Side-chain preferences of an antibody Fv against a MerR-family regulator

The target is a DNA-binding transcriptional regulator of the MerR family from Actinomycetes, possibly a single domain of it. Its binding site is largely helical and rich in acidic residues, with contributions from loops.

Target sequence: MGEVMQIGEVATRTELSLRSLRHWEEVGLLKPSGRTEGGFRLYTEADVDKILVIRRMKPLGFSIDEMKAVMSDLEVLDDPATDAAGRAASRERLVAVESDAEERRARLARQLEMADEFIGLLSARRT

Starting Fv: VH: QVQLVQSGAEVKKPGASVKVSCKAFGYIFTIYAIHWVRQAPGQGLEWVGWIRPSKGNTNYAQKFQGRVTMTRDTSISTAYMELSRLRSDDTAVYYCARYRQYLGFFDIWGQGTMVTVSS VL: DIQMTQSPSSVSASVGDRVTIACRASESIGYALNWYQQRPGKAPQLLIYAARLLHSGVPSRFSGSGSGTDFTLTINSLQPEDFATYYCQQYRATPFTFGGGTKLEIK

Predicted starting complex, target first:
Amino acid sequence: MGEVMQIGEVATRTELSLRSLRHWEEVGLLKPSGRTEGGFRLYTEADVDKILVIRRMKPLGFSIDEMKAVMSDLEVLDDPATDAAGRAASRERLVAVESDAEERRARLARQLEMADEFIGLLSARRT
Amino acid sequence: QVQLVQSGAEVKKPGASVKVSCKAFGYIFTIYAIHWVRQAPGQGLEWVGWIRPSKGNTNYAQKFQGRVTMTRDTSISTAYMELSRLRSDDTAVYYCARYRQYLGFFDIWGQGTMVTVSS
Amino acid sequence: DIQMTQSPSSVSASVGDRVTIACRASESIGYALNWYQQRPGKAPQLLIYAARLLHSGVPSRFSGSGSGTDFTLTINSLQPEDFATYYCQQYRATPFTFGGGTKLEIK
């Protein structure tokens, strides 16, 4: 019962390659919820949600280890069994990640501006 | 097809209790929290609390603490919200909603249950 | 609790118009802001999450902007199906709170 899917459907829904999803599993960033008897990976809607979070970190230049740390803290906040001290520690680290992500976003925005300027220079020279 | 189907409208007198059900279809019931949100006639939306079906743990808005109880029955994929010591200002449509905790939003809502409290 | 103040409370507009709706948080919520659309007699439906990201299947005429305390929902080139009530909602902290709503009516 419920929606489980294999890696091909996950790749379509997340707009990621099969190689990326397999790589993330190999490096411990992603853990499928289960496998078929034939060994095929099974994913839930919640696994897709986690993959979408990871996908958003990648353009910001977070390393694999940094992304694993973020996902670990998000899972702590999701886990009702975690005590108040553990939750507070994770929340504090995620506040720092938010600040870091905003700084990385600002750098990307500046790079986009520089790319636009260069393209404009090329267009002007064609006339 | 993912959906949440709620129990029918209720009419109650002040001081009574009401228990609204929310049955989940088309997904693994235990992987997402169910939140309850109410809307008084002609008014905005008010968050009541959540339940995580896997362990049955809950979190209630302070306003409802002591009057609301959220439970679930995982064998029938159903969440419940019970509100006691009803007052006329508890008259509202009560929604259950699925919360995508990693994404931070309600993606599926029940159709709503009208609870009318009148003398 | 984080209060969400939404303005205007109602707006009349014609098909094809551009409409903006403002939402203000009583303290910084970063990007933890969603926008929902509610048609009469129906449950809310998600439009925008994380302040500026379109939910799957939502038309591109909807856009969100802002961060911190000040947020805006913009609807470009209104369509007949857009006449509804719109709510912002913060998810930075429980209790989750909603703006008071903006009713968008046909002129």
């Amino acid at each position: 019962m419920g929606e489980v899917m294999q890696i091909g459907e996950v790749a379509t829904r997340t707009e990621l390659s099969l190689r990326s999803l397999r790589h993330w599993e190999e490096v411990g960033l992603l853990k499928p919820s289960g496998r078929t008897e034939g060994g095929f990976r099974l994913y839930t809607e919640a696994d897709v949600d986690k993959i979408l979070v990871i996908r958003r970190m990648k353009p910001l230049g977070f390393s694999i280890d940094e992304m694993k740390a973020v996902m670990s803290d998000l899972e702590v906040l999701d886990d009702p069994a975690t005590d108040a001290a553990g939750r507070a520690a994770s929340r504090e680290r995620l506040v720092a990640v938010e600040s870091d992500a905003e700084e990385r976003r600002a750098r990307l925005a500046r790079q986009l501006e520089m790319a636009d300027e260069f393209i404009g220079l090329l267009s002007a020279r064609r006339t | 097809q993912v959906q949440l189907v709620q129990s029918g409208a209720e009419v109650k007198k002040p001081g009574a209790s009401v228990k609204v059900s929310c049955k989940a279809f088309g997904y693994i019931f235990t992987i997402y929290a169910i939140h309850w949100v109410r809307q008084a006639p002609g008014q905005g939306l008010e968050w009541v609390g959540w339940i995580r079906p896997s362990k049955g743990n809950t979190n209630y808005a302070q306003k409802f603490q002591g009057r609301v109880t959220m439970t679930r029955d995982t064998s029938i994929s159903t969440a419940y919200m019970e509100l006691s010591r009803l007052r006329s200002d508890d008259t509202a449509v009560y929604y259950c909603a699925r919360y995508r905790q990693y994404l931070g939003f309600f993606d599926i809502w029940g159709q709503g249950t009208m609870v009318t409290v009148s003398s | 609790d984080i209060q969400m103040t939404q303005s205007p409370s109602s707006v009349s507009a014609s098909v094809g118009d551009r409409v903006t709706i403002a939402c203000r948080a009583s303290e910084s919520i970063g990007y933890a802001l969603n926008w929902y659309q509610q048609r009469p007699g129906k449950a809310p439906q998600l439009l925008i999450y994380a302040a500026r990201l379109l939910h799957s299947g939502v038309p591109s005429r909807f856009s969100g902007s802002g961060s911190g305390t000040d947020f805006t929902l913009t609807i470009n080139s209104l369509q007949p199906e857009d006449f509804a009530t719109y709510y912002c909602q913060q998810y930075r902290a429980t209790p989750f709170t909603f703006g008071g709503g903006t009713k968008l009516e046909i002129k």

Numbering runs sequentially along each chain, not by an antibody scheme. All structures and binding effects described here are computed predictions rather than measurements.

In the starting model, the heavy chain covers target T44 to K50 and L74 to P80, while the light chain reaches target R56, E98 and E102. Each trial is compared with the reference, the best design up to that point, which is initially the starting Fv.

1. Incorporating heavy-chain Y102→L / light-chain R92→S is predicted to reduce affinity sharply. In the reference, the CDR-H3 tyrosine rests against target K50, L74, E75 and D78 and hydrogen-bonds to D78, while the CDR-L3 arginine forms a salt bridge with target E98. Leucine cannot hydrogen-bond through its side chain and serine has no charge, but the variant cannot be placed reliably, and the two effects are not separated.

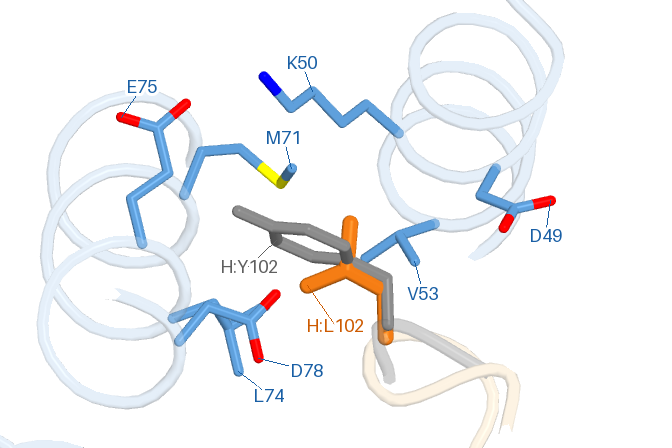
Heavy-chain Y102→L near target K50, L74, E75 and D78, with the old side chain gray, the new one orange and target residues blue. Each close-up shows one of several predicted models, with close polar atoms joined by dashes; the text counts only contacts that most of the models share.

2. In the computational screen, heavy-chain N57→D is predicted to weaken binding greatly. This CDR-H2 asparagine lies against target P80, and the variant yields no dependable complex. Aspartate is nearly the same size, so the likely liability is its negative charge near an acidic surface.

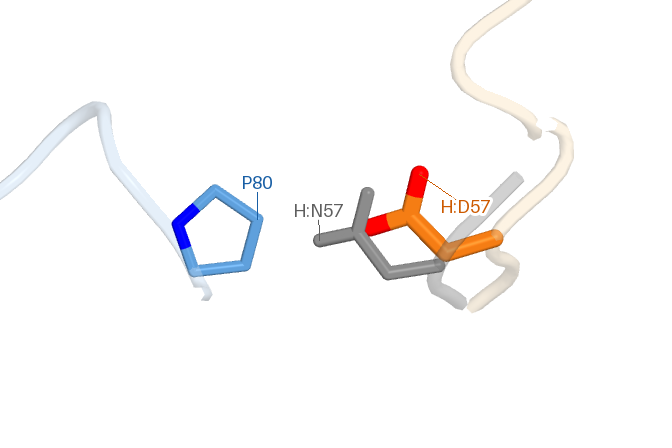
Heavy-chain N57→D beside target P80.

3. The light-chain R92→D variant is expected to bind less tightly than the reference. Its placement is uncertain, but the swap puts an acid where arginine pairs with target E98, plausibly turning attraction into repulsion.

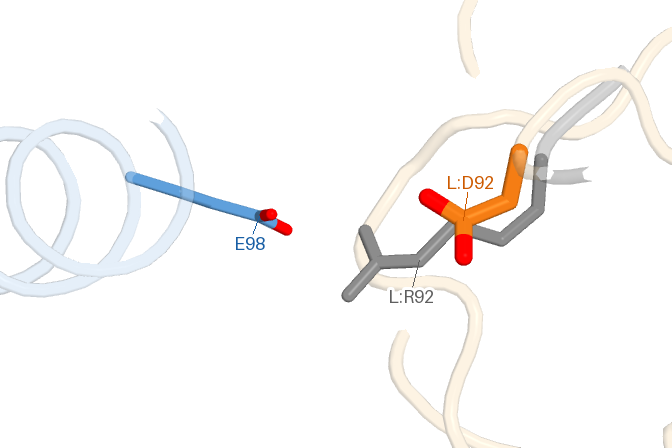
Light-chain R92→D beside target E98.

4. Given heavy-chain I28→S / R100→I, the model expects much diminished binding. The CDR-H1 isoleucine only grazes the target's N-terminus and T44, whereas the CDR-H3 arginine forms salt bridges with target E45 and D49. Losing these ion pairs is the more obvious hazard, although a double swap with no trustworthy structure cannot establish the cause.

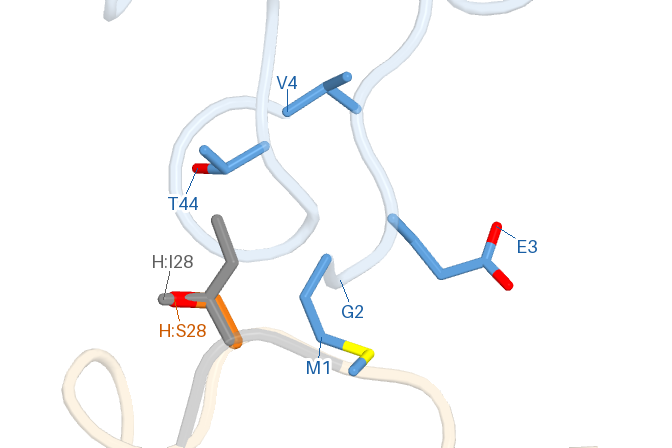
Heavy-chain I28→S, overlaid on the reference pose, near target M1, E3, V4 and T44.

5. Incorporating heavy-chain R100→F / Y102→L is predicted to lower affinity severely. CDR-H3 gives up both the charge that pairs with target E45 and D49 and the hydroxyl that bonds to target D78. No convincing bound arrangement emerges, perhaps because two hydrophobic replacements leave these acids short of partners.

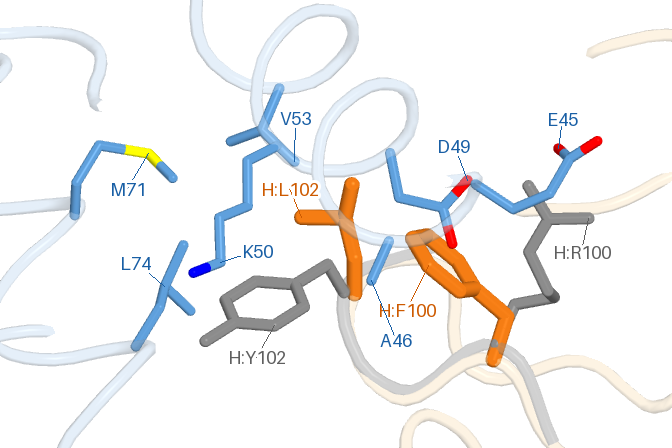
Heavy-chain R100→F / Y102→L, overlaid on the reference pose, near target E45, D49, K50 and L74.

6. Screening predicts that heavy-chain I31→Y weakens binding substantially. The isoleucine, in CDR-H1, sits against target T44 and A46, where a loop enters a helix. A bulky ring may not fit there, though the variant's geometry is too uncertain to show a clash.

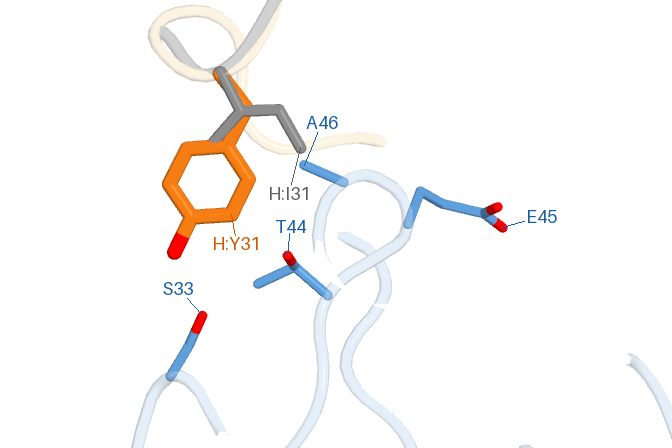
Heavy-chain I31→Y, overlaid on the reference pose, near target T44, E45 and A46.

7. The heavy-chain Y32→R / Y102→T variant is modelled as binding far less tightly than the reference. Heavy-chain Y32 in CDR-H1 hydrogen-bonds to target D49 and to the backbone of target E45 and A46, while heavy-chain Y102 spans target K50 and L74. The variant has no well-defined placement. Arginine's charge might suit this acidic patch, but it apparently cannot offset the removal of both rings.

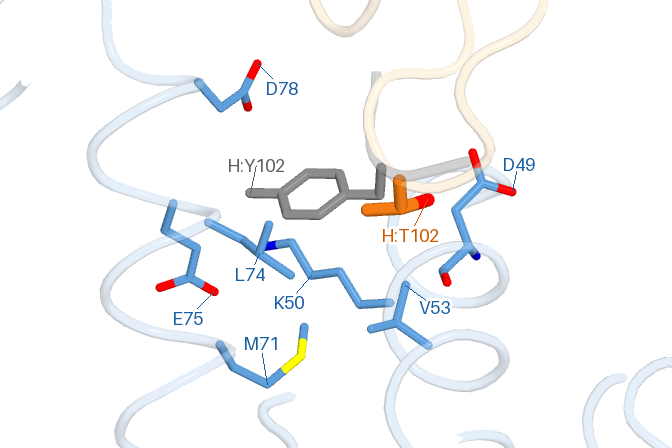
Heavy-chain Y102→T, overlaid on the reference pose, near target K50, L74, E75 and D78.

8. Given heavy-chain Y27→S, the model expects greatly diminished binding. This CDR-H1 tyrosine merely brushes target G2 and E3, and the variant gives no reliable complex, so the contacts do not explain the size of the loss. The ring may help to hold its own loop in shape.

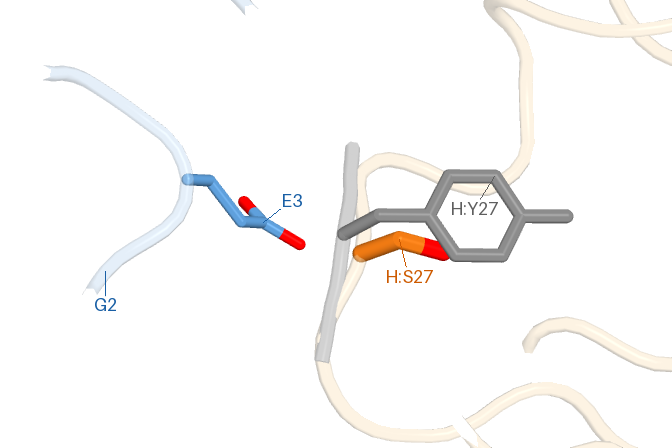
Heavy-chain Y27→S beside target G2 and E3.

9. Incorporating heavy-chain I31→E / Y102→L is predicted to boost affinity, and this variant becomes the reference. Glutamate keeps the isoleucine's contacts with target T44 and A46 and adds a hydrogen bond to T44. Leucine lies against target D49, K50 and L74, giving up the tyrosine's contacts with E75 and D78. Elsewhere, heavy-chain I28 settles onto target T44 and heavy-chain R98 gains a salt bridge with target E45. A closer fit around the start of this helix may explain the gain, but this trial alone cannot assign it to either swap.

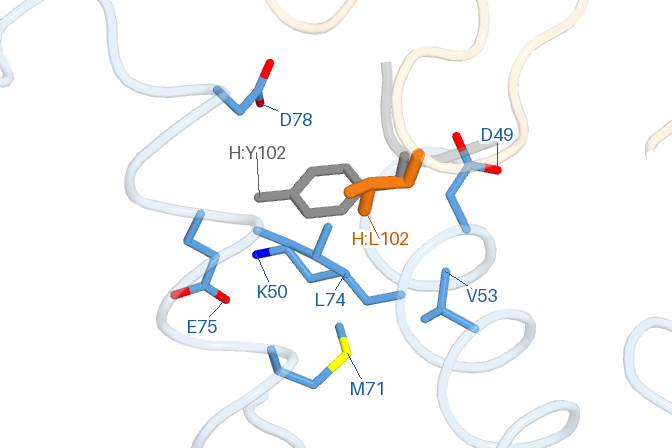
Heavy-chain Y102→L among target D49, K50, L74 and D78.

10. In the screen, heavy-chain L102→Y is predicted to strengthen binding, and it is carried forward. The restored ring keeps target K50 and L74 and trades D49 for V53, E75 and D78, suggesting that broader packing helps. The new reference differs from the start only by heavy-chain I31→E, which isolates that swap as favorable.

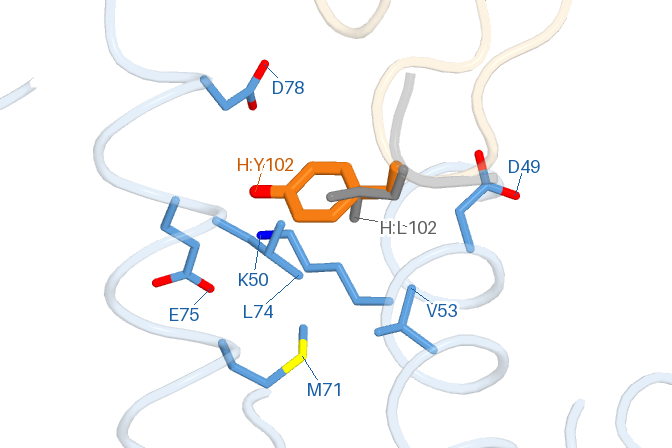
Heavy-chain L102→Y among target K50, V53, L74, E75 and D78.

11. The heavy-chain Y32→L / N57→R variant is expected to bind much less tightly than the reference. Leucine loses the tyrosine's hydrogen bonds and scarcely reaches target E45, A46 and D49. Arginine still touches target P80 but brings its positive charge near target R87. The salt bridge from heavy-chain R98 to target E45 also disappears, as does the contact of heavy-chain K55 with target P80. Either swap could be responsible.

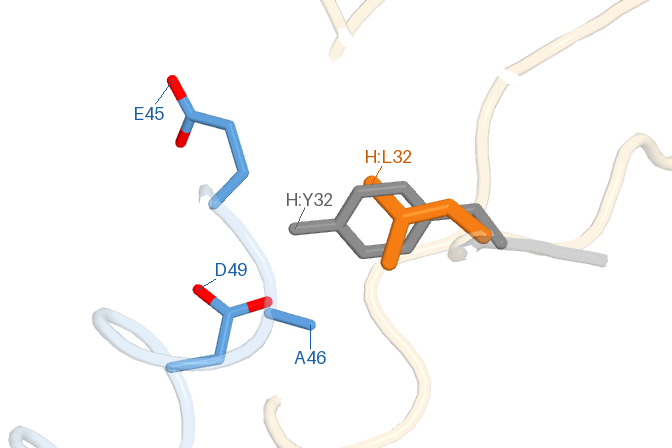
Heavy-chain Y32→L beside target E45, A46 and D49.

12. Given light-chain Y49→E / L53→S, the model expects improved binding, and both swaps enter the reference. At framework position 49, a hydrogen bond to target R56 becomes a salt bridge, while position 53 in CDR-L2 makes no consistent target contact with either side chain. Heavy-chain Q101 loses its packing against target D78. Pairing an acid with this basic spot is the likeliest source of the gain, although neither swap is tested alone.

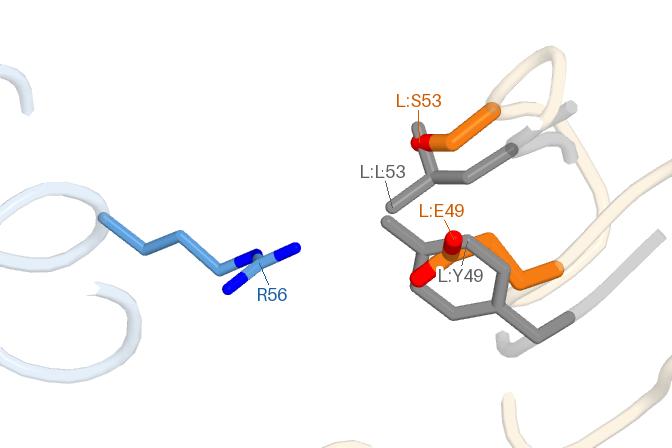
Light-chain Y49→E / L53→S with target R56.

13. Incorporating heavy-chain E31→D / Q101→W is predicted to leave affinity about the same, so the reference stands. The shorter aspartate keeps target A46 but loses the hydrogen bond and packing with T44. In CDR-H3, tryptophan exchanges glutamine's hydrogen bond to target D78 for packing against L74, L77 and D78. A loss and a gain may cancel, or both swaps may matter little.

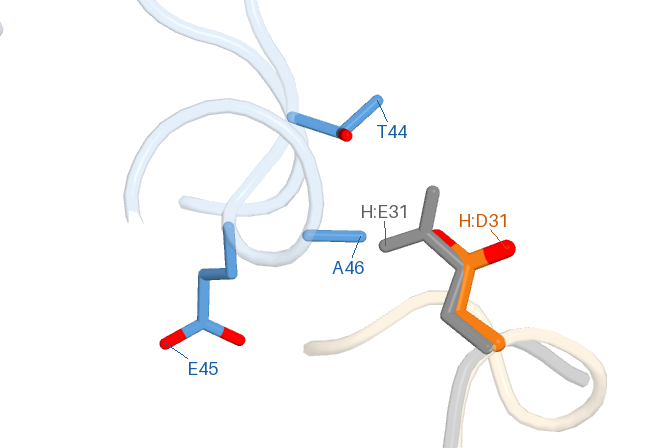
Heavy-chain E31→D beside target T44, E45 and A46.

14. Screening predicts that heavy-chain N57→Y / L103→R weakens binding markedly. Tyrosine meets target P80 more fully than asparagine does. The CDR-H3 leucine rests on target D49 and L52, whereas arginine keeps only D49 and approaches the like charge of target R56. The salt bridge between heavy-chain R98 and target E45 is again lost, amid other shifts in packing. Repulsion is a plausible cause, but the tyrosine may also contribute.

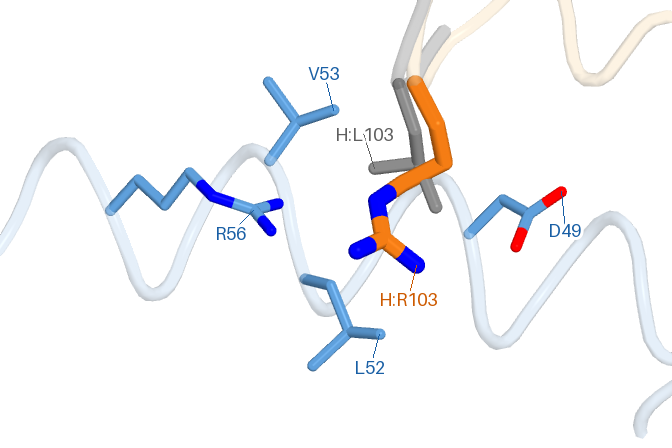
Heavy-chain L103→R near target D49, L52, V53 and R56.

15. The heavy-chain Y102→F variant is modelled as binding about as tightly as the reference, and it is not carried forward. Phenylalanine retains target K50, L74, E75 and D78 but loses V53, while heavy-chain Q101 regains its packing against target D78. In this background, the ring appears to matter more than the hydroxyl.

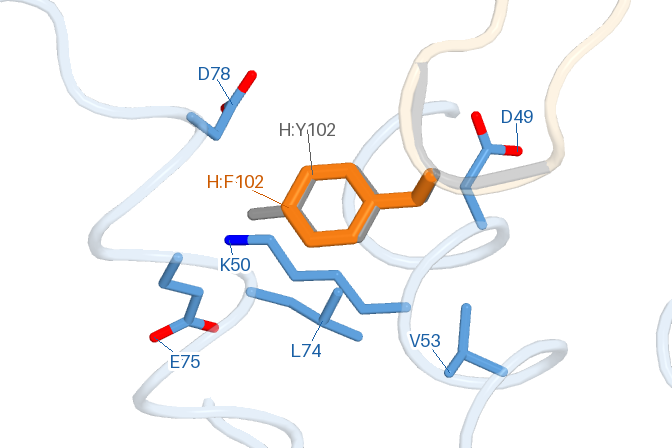
Heavy-chain Y102→F among target K50, L74, E75 and D78.

The best design overall is that of trial 12, which carries heavy-chain I31→E and light-chain Y49→E / L53→S. Its interface is modelled with confidence, and its predicted binding is far better than that of the start.

Final Fv: VH: QVQLVQSGAEVKKPGASVKVSCKAFGYIFTEYAIHWVRQAPGQGLEWVGWIRPSKGNTNYAQKFQGRVTMTRDTSISTAYMELSRLRSDDTAVYYCARYRQYLGFFDIWGQGTMVTVSS VL: DIQMTQSPSSVSASVGDRVTIACRASESIGYALNWYQQRPGKAPQLLIEAARSLHSGVPSRFSGSGSGTDFTLTINSLQPEDFATYYCQQYRATPFTFGGGTKLEIK

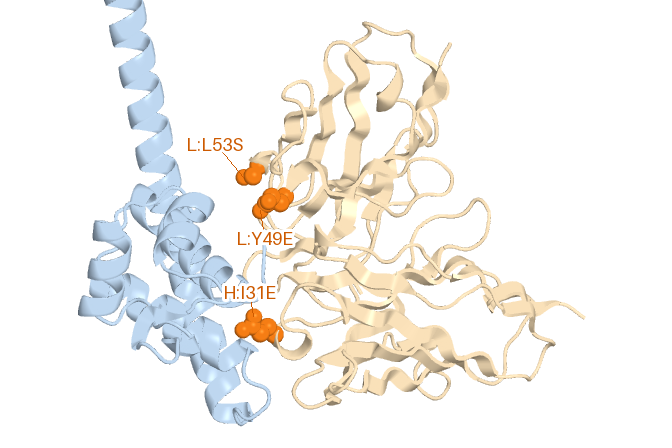
The final complex, with the target pale blue, the binder pale orange and side chains that differ from the start shown as orange spheres.

Taken together, the predictions favor a binder that matches the target's charges locally. Around target T44 to D49, they favor glutamate at heavy-chain 31, long enough to hydrogen-bond to T44, alongside tyrosine at heavy-chain 32 and arginines at heavy-chain 98 and 100 to pair with target E45 and D49. Heavy-chain 102 is best served by an aromatic ring, tyrosine or phenylalanine, spanning target K50 and L74, with leucine retained at heavy-chain 103. Heavy-chain R52 and Q101 supply polar partners for target D78. In the light chain, the favored arrangement places an acid at 49 opposite target R56 and an arginine at 92 opposite target E98.

The predictions disfavor aspartate at heavy-chain 57 or light-chain 92, tyrosine at heavy-chain 31, and serine in place of heavy-chain Y27, however peripheral that ring looks. On the less direct evidence of paired swaps, they also argue against replacing heavy-chain Y32, removing the charge of heavy-chain R100, or bringing a positive side chain close to target R56 or R87.